# Reshaping a minibinder against a Streptomyces UbiC transcription regulator-associated domain

The target was a UbiC transcription regulator-associated domain-containing protein from Streptomyces, or possibly one domain of it: MVVAEKYPHGLDRLMGLAETLHEHGSVTNEVRTMGPVPAPAPVAERLRVPPGGDVLYIERLRRLNGLPLSLDLTYIPVDIGTALLGCDLENTDVFRLLESLTGRRLGHADITLEAVNADAHSAAVLQAPRGAAVLMLERLTHLADGRPVDLEFIRFRGDRITMSGLLHRSL

The starting design was a 71-residue minibinder: MKTQYERLKEILEAYLREIIANNLDYRNLSDETLEELRKRVDEEDPDITDKGPNFKRFFKTMARRYGERLQ

The predicted pose of the binder on its target:
């Protein structure tokens, strides 16, 4: 299979990366960091945790069929995050784990998508040229009851992904 | 009342004090030492589940942070 084409990533449903790309191959993860950190103020505000309080931080390099696709920075409230100690972060989407651990369904997510250029760190980890195109997805996912539980900053290789969605006119 | 995370944090920080007091390098712990720590966590708070590499990563993150505060 030639890897020159970009993989489609839909935005109209809340799905994990492996779930989204199931028909295109196997998603695997390199867990680079996992553990508690003091919440940066913007993270604390969005997750509704005390400023400077601890949150679980997870940094993963995600690959599709062995090729680097995204560098994912994930922040989770520590009560839920402590339960992730026993979970398979190398082969599983965090969304699936969150529903399993809480016994509750995920609800909505707020997203922001930006075009950025890879800094030195992102380029090195993603195995891309410095300054390469990156689609940066910021996503705040809530449980069905409205509690924010997952704040993500995901840097996708811009040469490997497209993002699309179906929009309806509200009349 | 203390949350499960607060109890885990206390256990790990107490162990880090022991490591530092014994001049052991908290950044390069043996598997035997990590197993002793897991056993201590299980004894003090059996509700905490840890059966994989996440415990080692979790502890390394805490150890780096705690060690910086003590220095």
């Amino acid at each position: 299979m030639v890897v020159a084409e970009k993989y489609p990533h839909g935005l109209d449903r809340l799905m994990g990366l492996a779930e989204t790309l199931h028909e295109h191959g196997s998603v695997t993860n390199e867990v680079r960091t996992m553990g508690p950190v003091p919440a940066p103020a913007p993270v604390a505000e969005r997750l509704r945790v005390p400023p400077g309080g601890d949150v679980l931080y997870i940094e993963r390099l995600r690959r599709l069929n062995g090729l680097p696709l995204s560098l994912d920075l994930t922040y989770i409230p520590v009560d839920i995050g402590t339960a992730l100690l026993g979970c398979d972060l190398e082969n599983t989407d965090v969304f699936r784990l969150l529903e399993s651990l809480t016994g509750r369904r995920l609800g909505h997510a707020d997203i922001t998508l930006e075009a950025v250029n890879a800094d030195a760190h992102s380029a090195a980890v993603l195995q891309a040229p410095r300054g390469a195109a990156v689609l940066m997805l910021e996503r705040l996912t809530h449980l069905a009851d409205g509690r924010p539980v997952d704040l993500e900053f995901i840097r996708f290789r811009g040469d490997r992904i497209t993002m699309s969605g179906l929009l309806h006119r509200s009349l | 009342m203390k949350t499960q995370y607060e109890r885990l944090k206390e256990i790990l920080e107490a162990y880090l004090r022991e490591i530092i007091a014994n001049n052991l390098d908290y950044r390069n712990l043996s598997d035997e030492t990590l197993e002793e720590l897991r056993k201590r966590v299980d004894e003090e708070d059996p509700d905490i589940t840890d059966k994989g590499p996440n415990f080692k990563r979790f502890f390394k993150t805490m150890a780096r942070r705690y060690g910086e505060r003590l220095q």

The site combined target strands carrying Val31, Met34 to Val37 and Asp54 with a helical and loop region running from Val78 to Glu90. The binder met it with helices 1 and 3. Each round changed the baseline, meaning the best design so far. All structures, and all gains, losses and ties in binding, were computed rather than measured.

## Helix 1, helix 3 and the loop before it

Round 1 tried Gln4→Leu in binder helix 1, where glutamine rested against target Thr82. With this replacement, predicted binding stayed about where it was, and the baseline stood. Leucine met the same threonine, suggesting that either side chain could serve there.

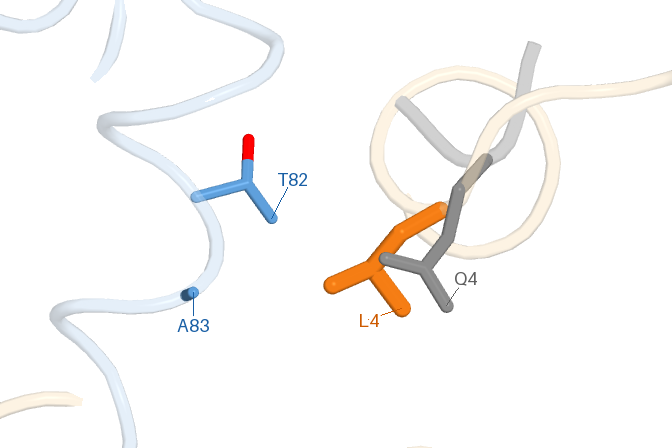
Gln4→Leu beside target Thr82 and Ala83, with the old side chain gray, the new one orange and target residues blue. These views use one predicted model apiece and draw its polar contacts as dashes; the description keeps to bonds found in a majority of the models.

Round 2 paired Thr49→Ile with Thr61→Ser. Thr49, in the binder loop, grazed target Leu85 and Gly86, while Thr61, in helix 3, lay against target Gly35 and hydrogen-bonded to the Met34 backbone. The binder was now predicted to bind less readily, and both replacements were dropped. Ile49 reached target Leu85, but Ser61 only skimmed the strand. Lost packing at position 61 may have contributed, though the effects were not separated.

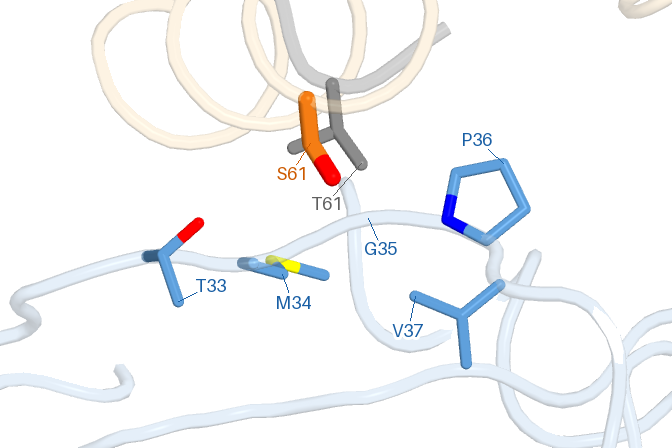
Thr61→Ser beside target Thr33 to Val37.

Round 3 made Asn54→Phe in binder helix 3. The asparagine sat against target Met34 and Leu85 and hydrogen-bonded to the backbone of Leu84, Leu85 and Cys87. The replacement yielded a binder expected to grip far less firmly, and it was discarded. No reliable bound arrangement emerged. A bulky ring probably could not stand in for a compact amide that paired with backbone groups.

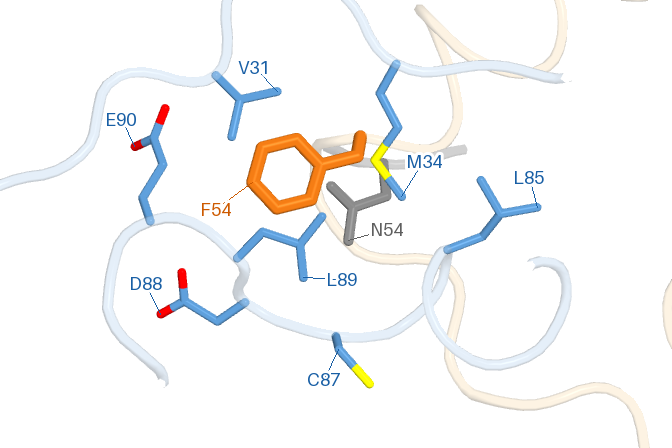
Asn54→Phe among target Met34, Leu85, Cys87 and Leu89.

Round 4 combined Gln4→Leu, beside target Thr82, with Thr49→Lys, where threonine brushed target Leu85 and Gly86. Here the pair raised predicted binding and became the baseline. Leu4 still touched Thr82, now joined by binder Tyr5, while Lys49 made no lasting contact. Since Leu4 alone had been neutral, the lysine or the combination seemed responsible, but the contacts did not clearly show how.

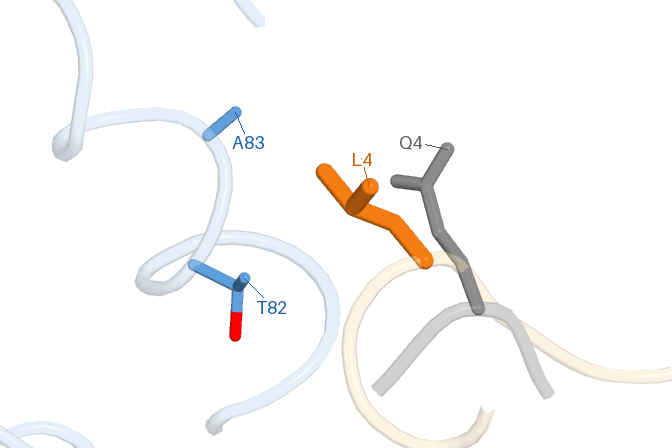
Gln4→Leu next to target Thr82 and Ala83.

## Along the face of helix 3

Round 5 introduced Pro53→Leu and Asn54→Val. The proline leaned on target Gly86, and the asparagine bonded to the backbone around target Leu85 while touching Met34 and Leu89. For this pair, modelled binding got far worse, leaving the baseline unchanged. The binder could not be placed with confidence. Losing the amide was a plausible cause, although the proline's share remained unknown.

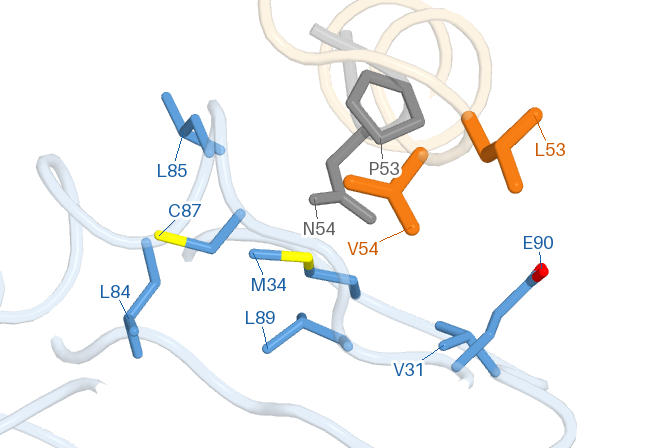
Pro53→Leu and Asn54→Val near target Met34, Leu84, Leu85 and Cys87.

Round 6 tested Thr61→Met, where threonine hydrogen-bonded to the target Met34 backbone and contacted Gly35 and Pro36. The binder was computed to bind much as before, so threonine stayed. Methionine lay against target Met34 and Gly35 without the hydrogen bond. Binder Arg57 gained a bond to the target Val31 backbone, while binder Lys9 lost its salt bridge to target Asp54. These shifts may have balanced out.

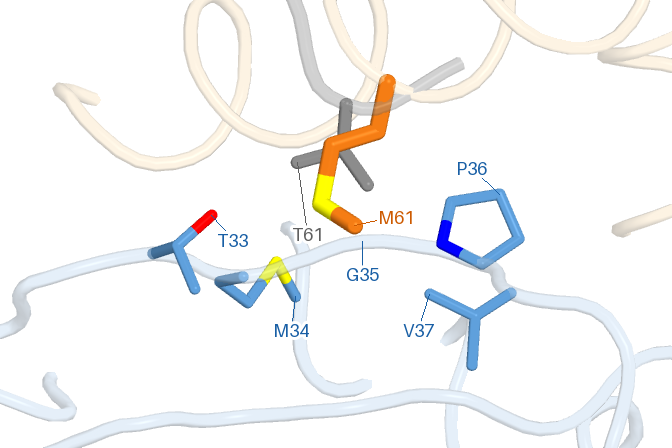
Thr61→Met alongside target Met34, Gly35 and Pro36.

Round 7 applied Pro53→Trp and Asn54→Met, replacing the residues that met target Gly86 and the backbone around Leu85. This gave a binder with a far weaker predicted grip, and it was set aside. Again no dependable pose was found. Methionine, though flexible, lacked the amide's hydrogen-bonding ability, and the large tryptophan could also have interfered.

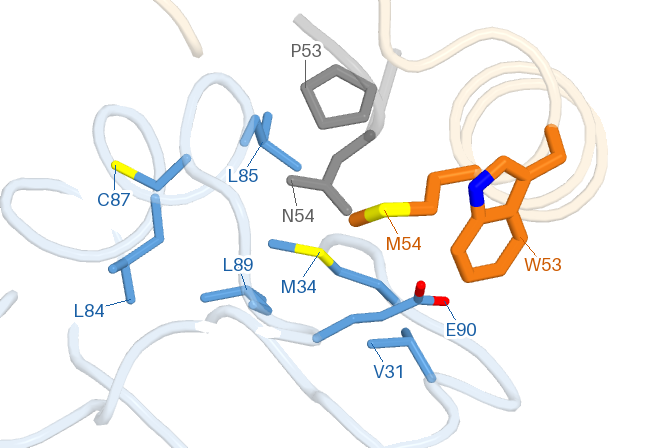
Pro53→Trp and Asn54→Met near target Met34, Leu85, Cys87 and Leu89.

Round 8 joined Asn54→Ile to Arg57→Met. The asparagine held the target backbone around Leu85, while the arginine lay across target Val31 and Met34 and formed a salt bridge with Glu90. Here the replacements sharply lowered computed binding, and neither was kept. Ile54 touched target Val31, Met34 and Leu89, and Met57 ran along Val31 to Thr33. Nonpolar packing apparently failed to repay the lost polar contacts, which included binder Thr61's bond to the target strand.

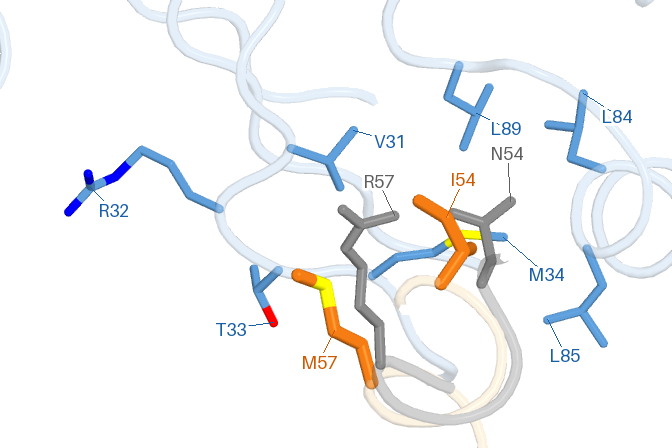
Asn54→Ile and Arg57→Met with target Val31 to Met34, Leu85 and Leu89.

## The binder loop and the target strands

Round 9 made Asp50→Ile in the binder loop, where aspartate had no persistent contact with the target. Predicted binding got better, and Ile50 entered the baseline. The isoleucine settled on target Leu85, and the backbones of binder Lys49 and Lys51 hydrogen-bonded to those of target Gly86 and Leu85, respectively. A hydrophobic partner for the leucine probably drew the loop in, outweighing losses such as binder Lys9's salt bridge and binder Asn54's bond to target Leu84.

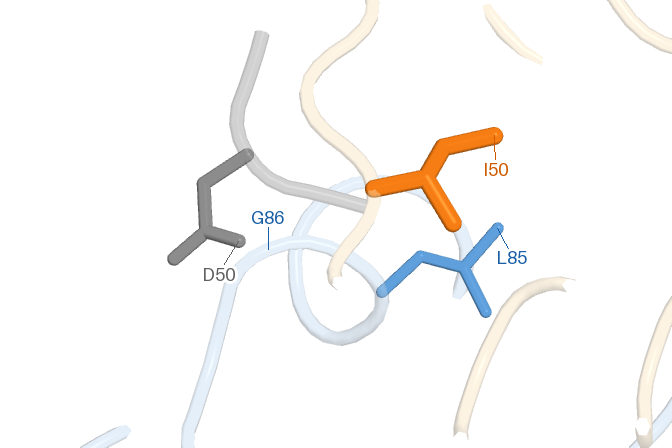
Asp50→Ile beside target Leu85 and Gly86, with the old binder laid onto the new pose.

Round 10 coupled Leu4→Glu with Arg65→Tyr. Leu4 touched target Thr82. Arg65, in helix 3, lay over target Val37 and Pro38, bonded to the Pro36 backbone and paired with Asp54. The binder was now expected to bind far less readily, so the baseline held. Both new residues kept the packing, but tyrosine lost the arginine's polar links. Removing a positive charge near target Asp54 may have hurt, although Glu4 could have shared the blame.

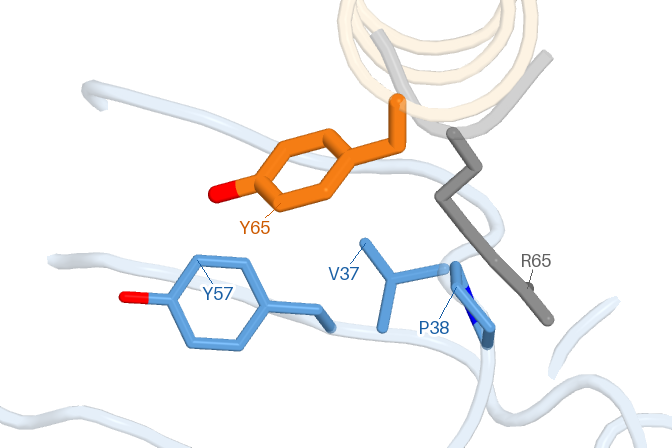
Arg65→Tyr near target Val37, Pro38 and Tyr57, with the old binder laid onto the new pose.

Round 11 tried Met62→Phe in helix 3, where methionine rested on target Pro36. The replacement yielded a binder modelled to grip more firmly, and it became the baseline. Phenylalanine covered the same proline, and binder Tyr66 gained a hydrogen bond to target Asp54, while binder Tyr5 and Arg65 let go of Pro36. The tendency of aromatic rings to stack on proline offered a likely explanation.

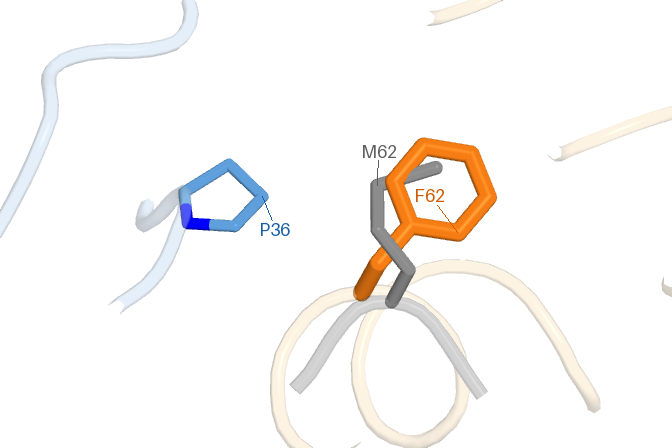
Met62→Phe against target Pro36.

Round 12 examined Tyr5→Glu in helix 1. The tyrosine contacted target Val78 and Asp54, hydrogen-bonding to the latter. Here the replacement lowered predicted binding and was dropped. Glutamate touched target Val78, Asp79 and Thr82 but no longer Asp54. A negative charge probably suited this acidic neighborhood less well than a ring bearing a hydroxyl donor.

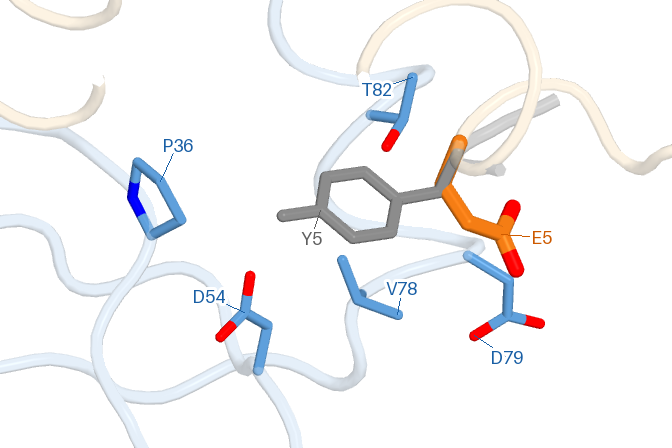
Tyr5→Glu among target Asp54, Val78, Asp79 and Thr82.

## From target Leu85 across to Pro36

Round 13 combined Ile50→Tyr and Phe62→Met, at the binder positions touching target Leu85 and Pro36. Computed binding got worse, and the baseline remained. Both contacts survived, but binder Tyr66 lost its bond to target Asp54, as did binder Arg57 to the target Val31 backbone. Undoing round 11 probably contributed, which left the effect of Tyr50 unresolved.

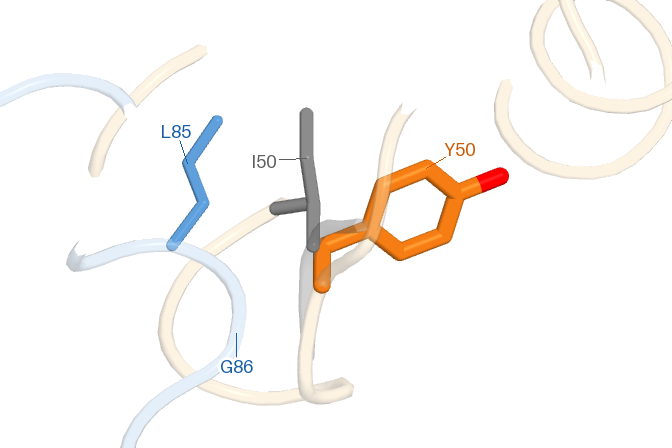
Ile50→Tyr beside target Leu85 and Gly86.

Round 14 made Asn54→Trp, where asparagine touched target Met34 and Leu85 and bonded to the Leu85 and Cys87 backbone. The binder was now predicted to bind much less readily, so asparagine stayed. Tryptophan spread onto target Val31, Leu89 and Glu90 and kept a bond to Cys87, but not to Leu85. Binder Arg57 lost its hold on target Val31 and Glu90, suggesting that the large ring crowded it out.

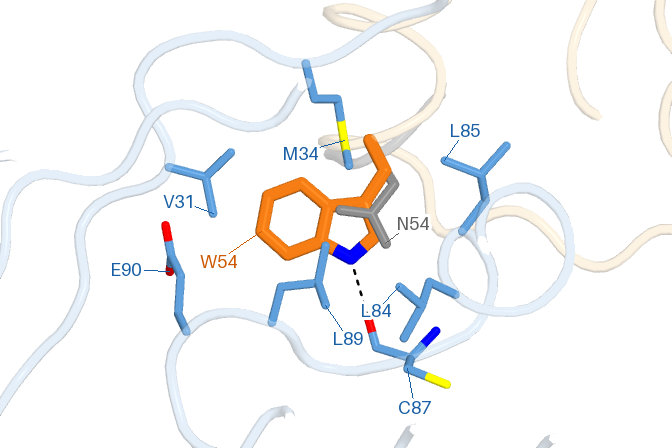
Asn54→Trp among target Val31, Met34, Leu85, Cys87 and Glu90.

Round 15 tested Arg57→Tyr. The arginine lay on target Val31 and Met34, bonded to the Val31 backbone and paired with Glu90. The resulting binder was expected to grip about as firmly as the baseline, which was retained. Tyrosine preserved the backbone bond and stretched along target Val31 to Met34. Broader strand packing may have made up for the missing salt bridge.

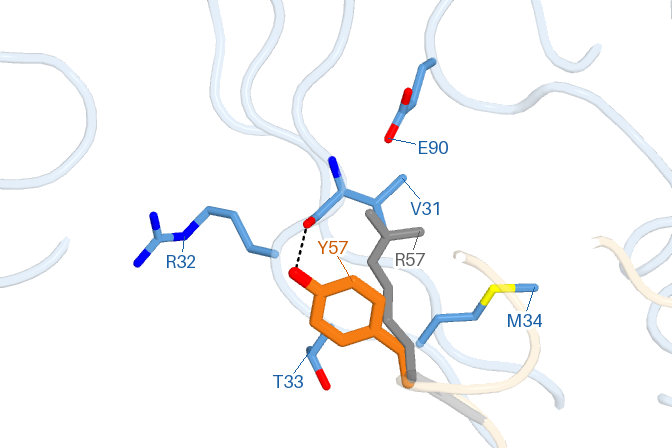
Arg57→Tyr with target Val31 to Met34 and Glu90.

Round 16 introduced Phe62→Arg, where the ring covered target Pro36. Here the replacement greatly lowered modelled binding and was rejected. Arginine left the proline for a salt bridge with target Asp54, and binder Tyr66 lost its bond to that aspartate. The new charge pair was apparently a poor trade for nonpolar packing.

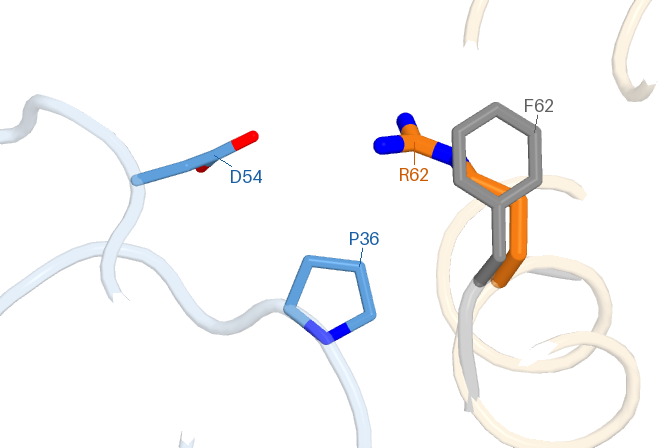
Phe62→Arg near target Pro36 and Asp54.

## The whole interface

The best design carried Gln4→Leu, Thr49→Lys, Asp50→Ile and Met62→Phe. It was predicted to bind far better than the start, with a confidently modelled interface.

Its sequence was: MKTLYERLKEILEAYLREIIANNLDYRNLSDETLEELRKRVDEEDPDIKIKGPNFKRFFKTFARRYGERLQ

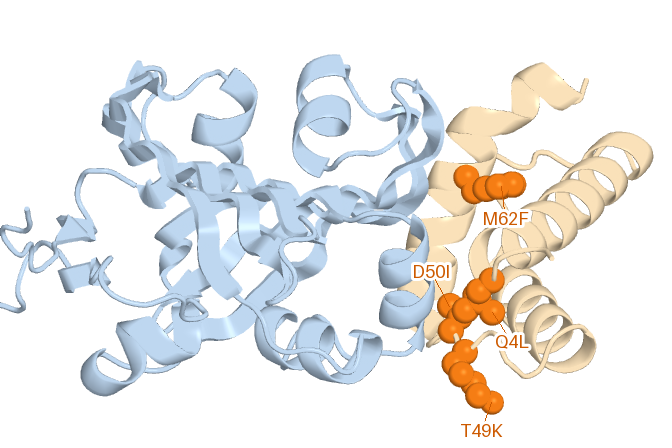
The final complex, with the target pale blue, the binder pale orange and side chains that differ from the start as orange spheres.

The predictions most consistently favored asparagine at binder position 54, facing the target backbone at Leu85 and Cys87. Every design with an aliphatic or aromatic replacement there fared far worse. They also favored hydrophobic isoleucine at binder position 50 against target Leu85, aromatic phenylalanine at 62 on target Pro36, and tyrosine at 5 beside target Asp54. Binder Leu4 and Lys49 helped as a pair. Binder Arg65 appeared worth keeping, though it was never changed alone, while Phe58 and Tyr66 contacted the target but went untested.

Binder positions 57 and 61 tolerated tyrosine and methionine, respectively, both of which maintained strand packing. The predictions argued against glutamate at position 5, arginine at 62, and giving up the backbone hydrogen bonds of position 54 for extra bulk.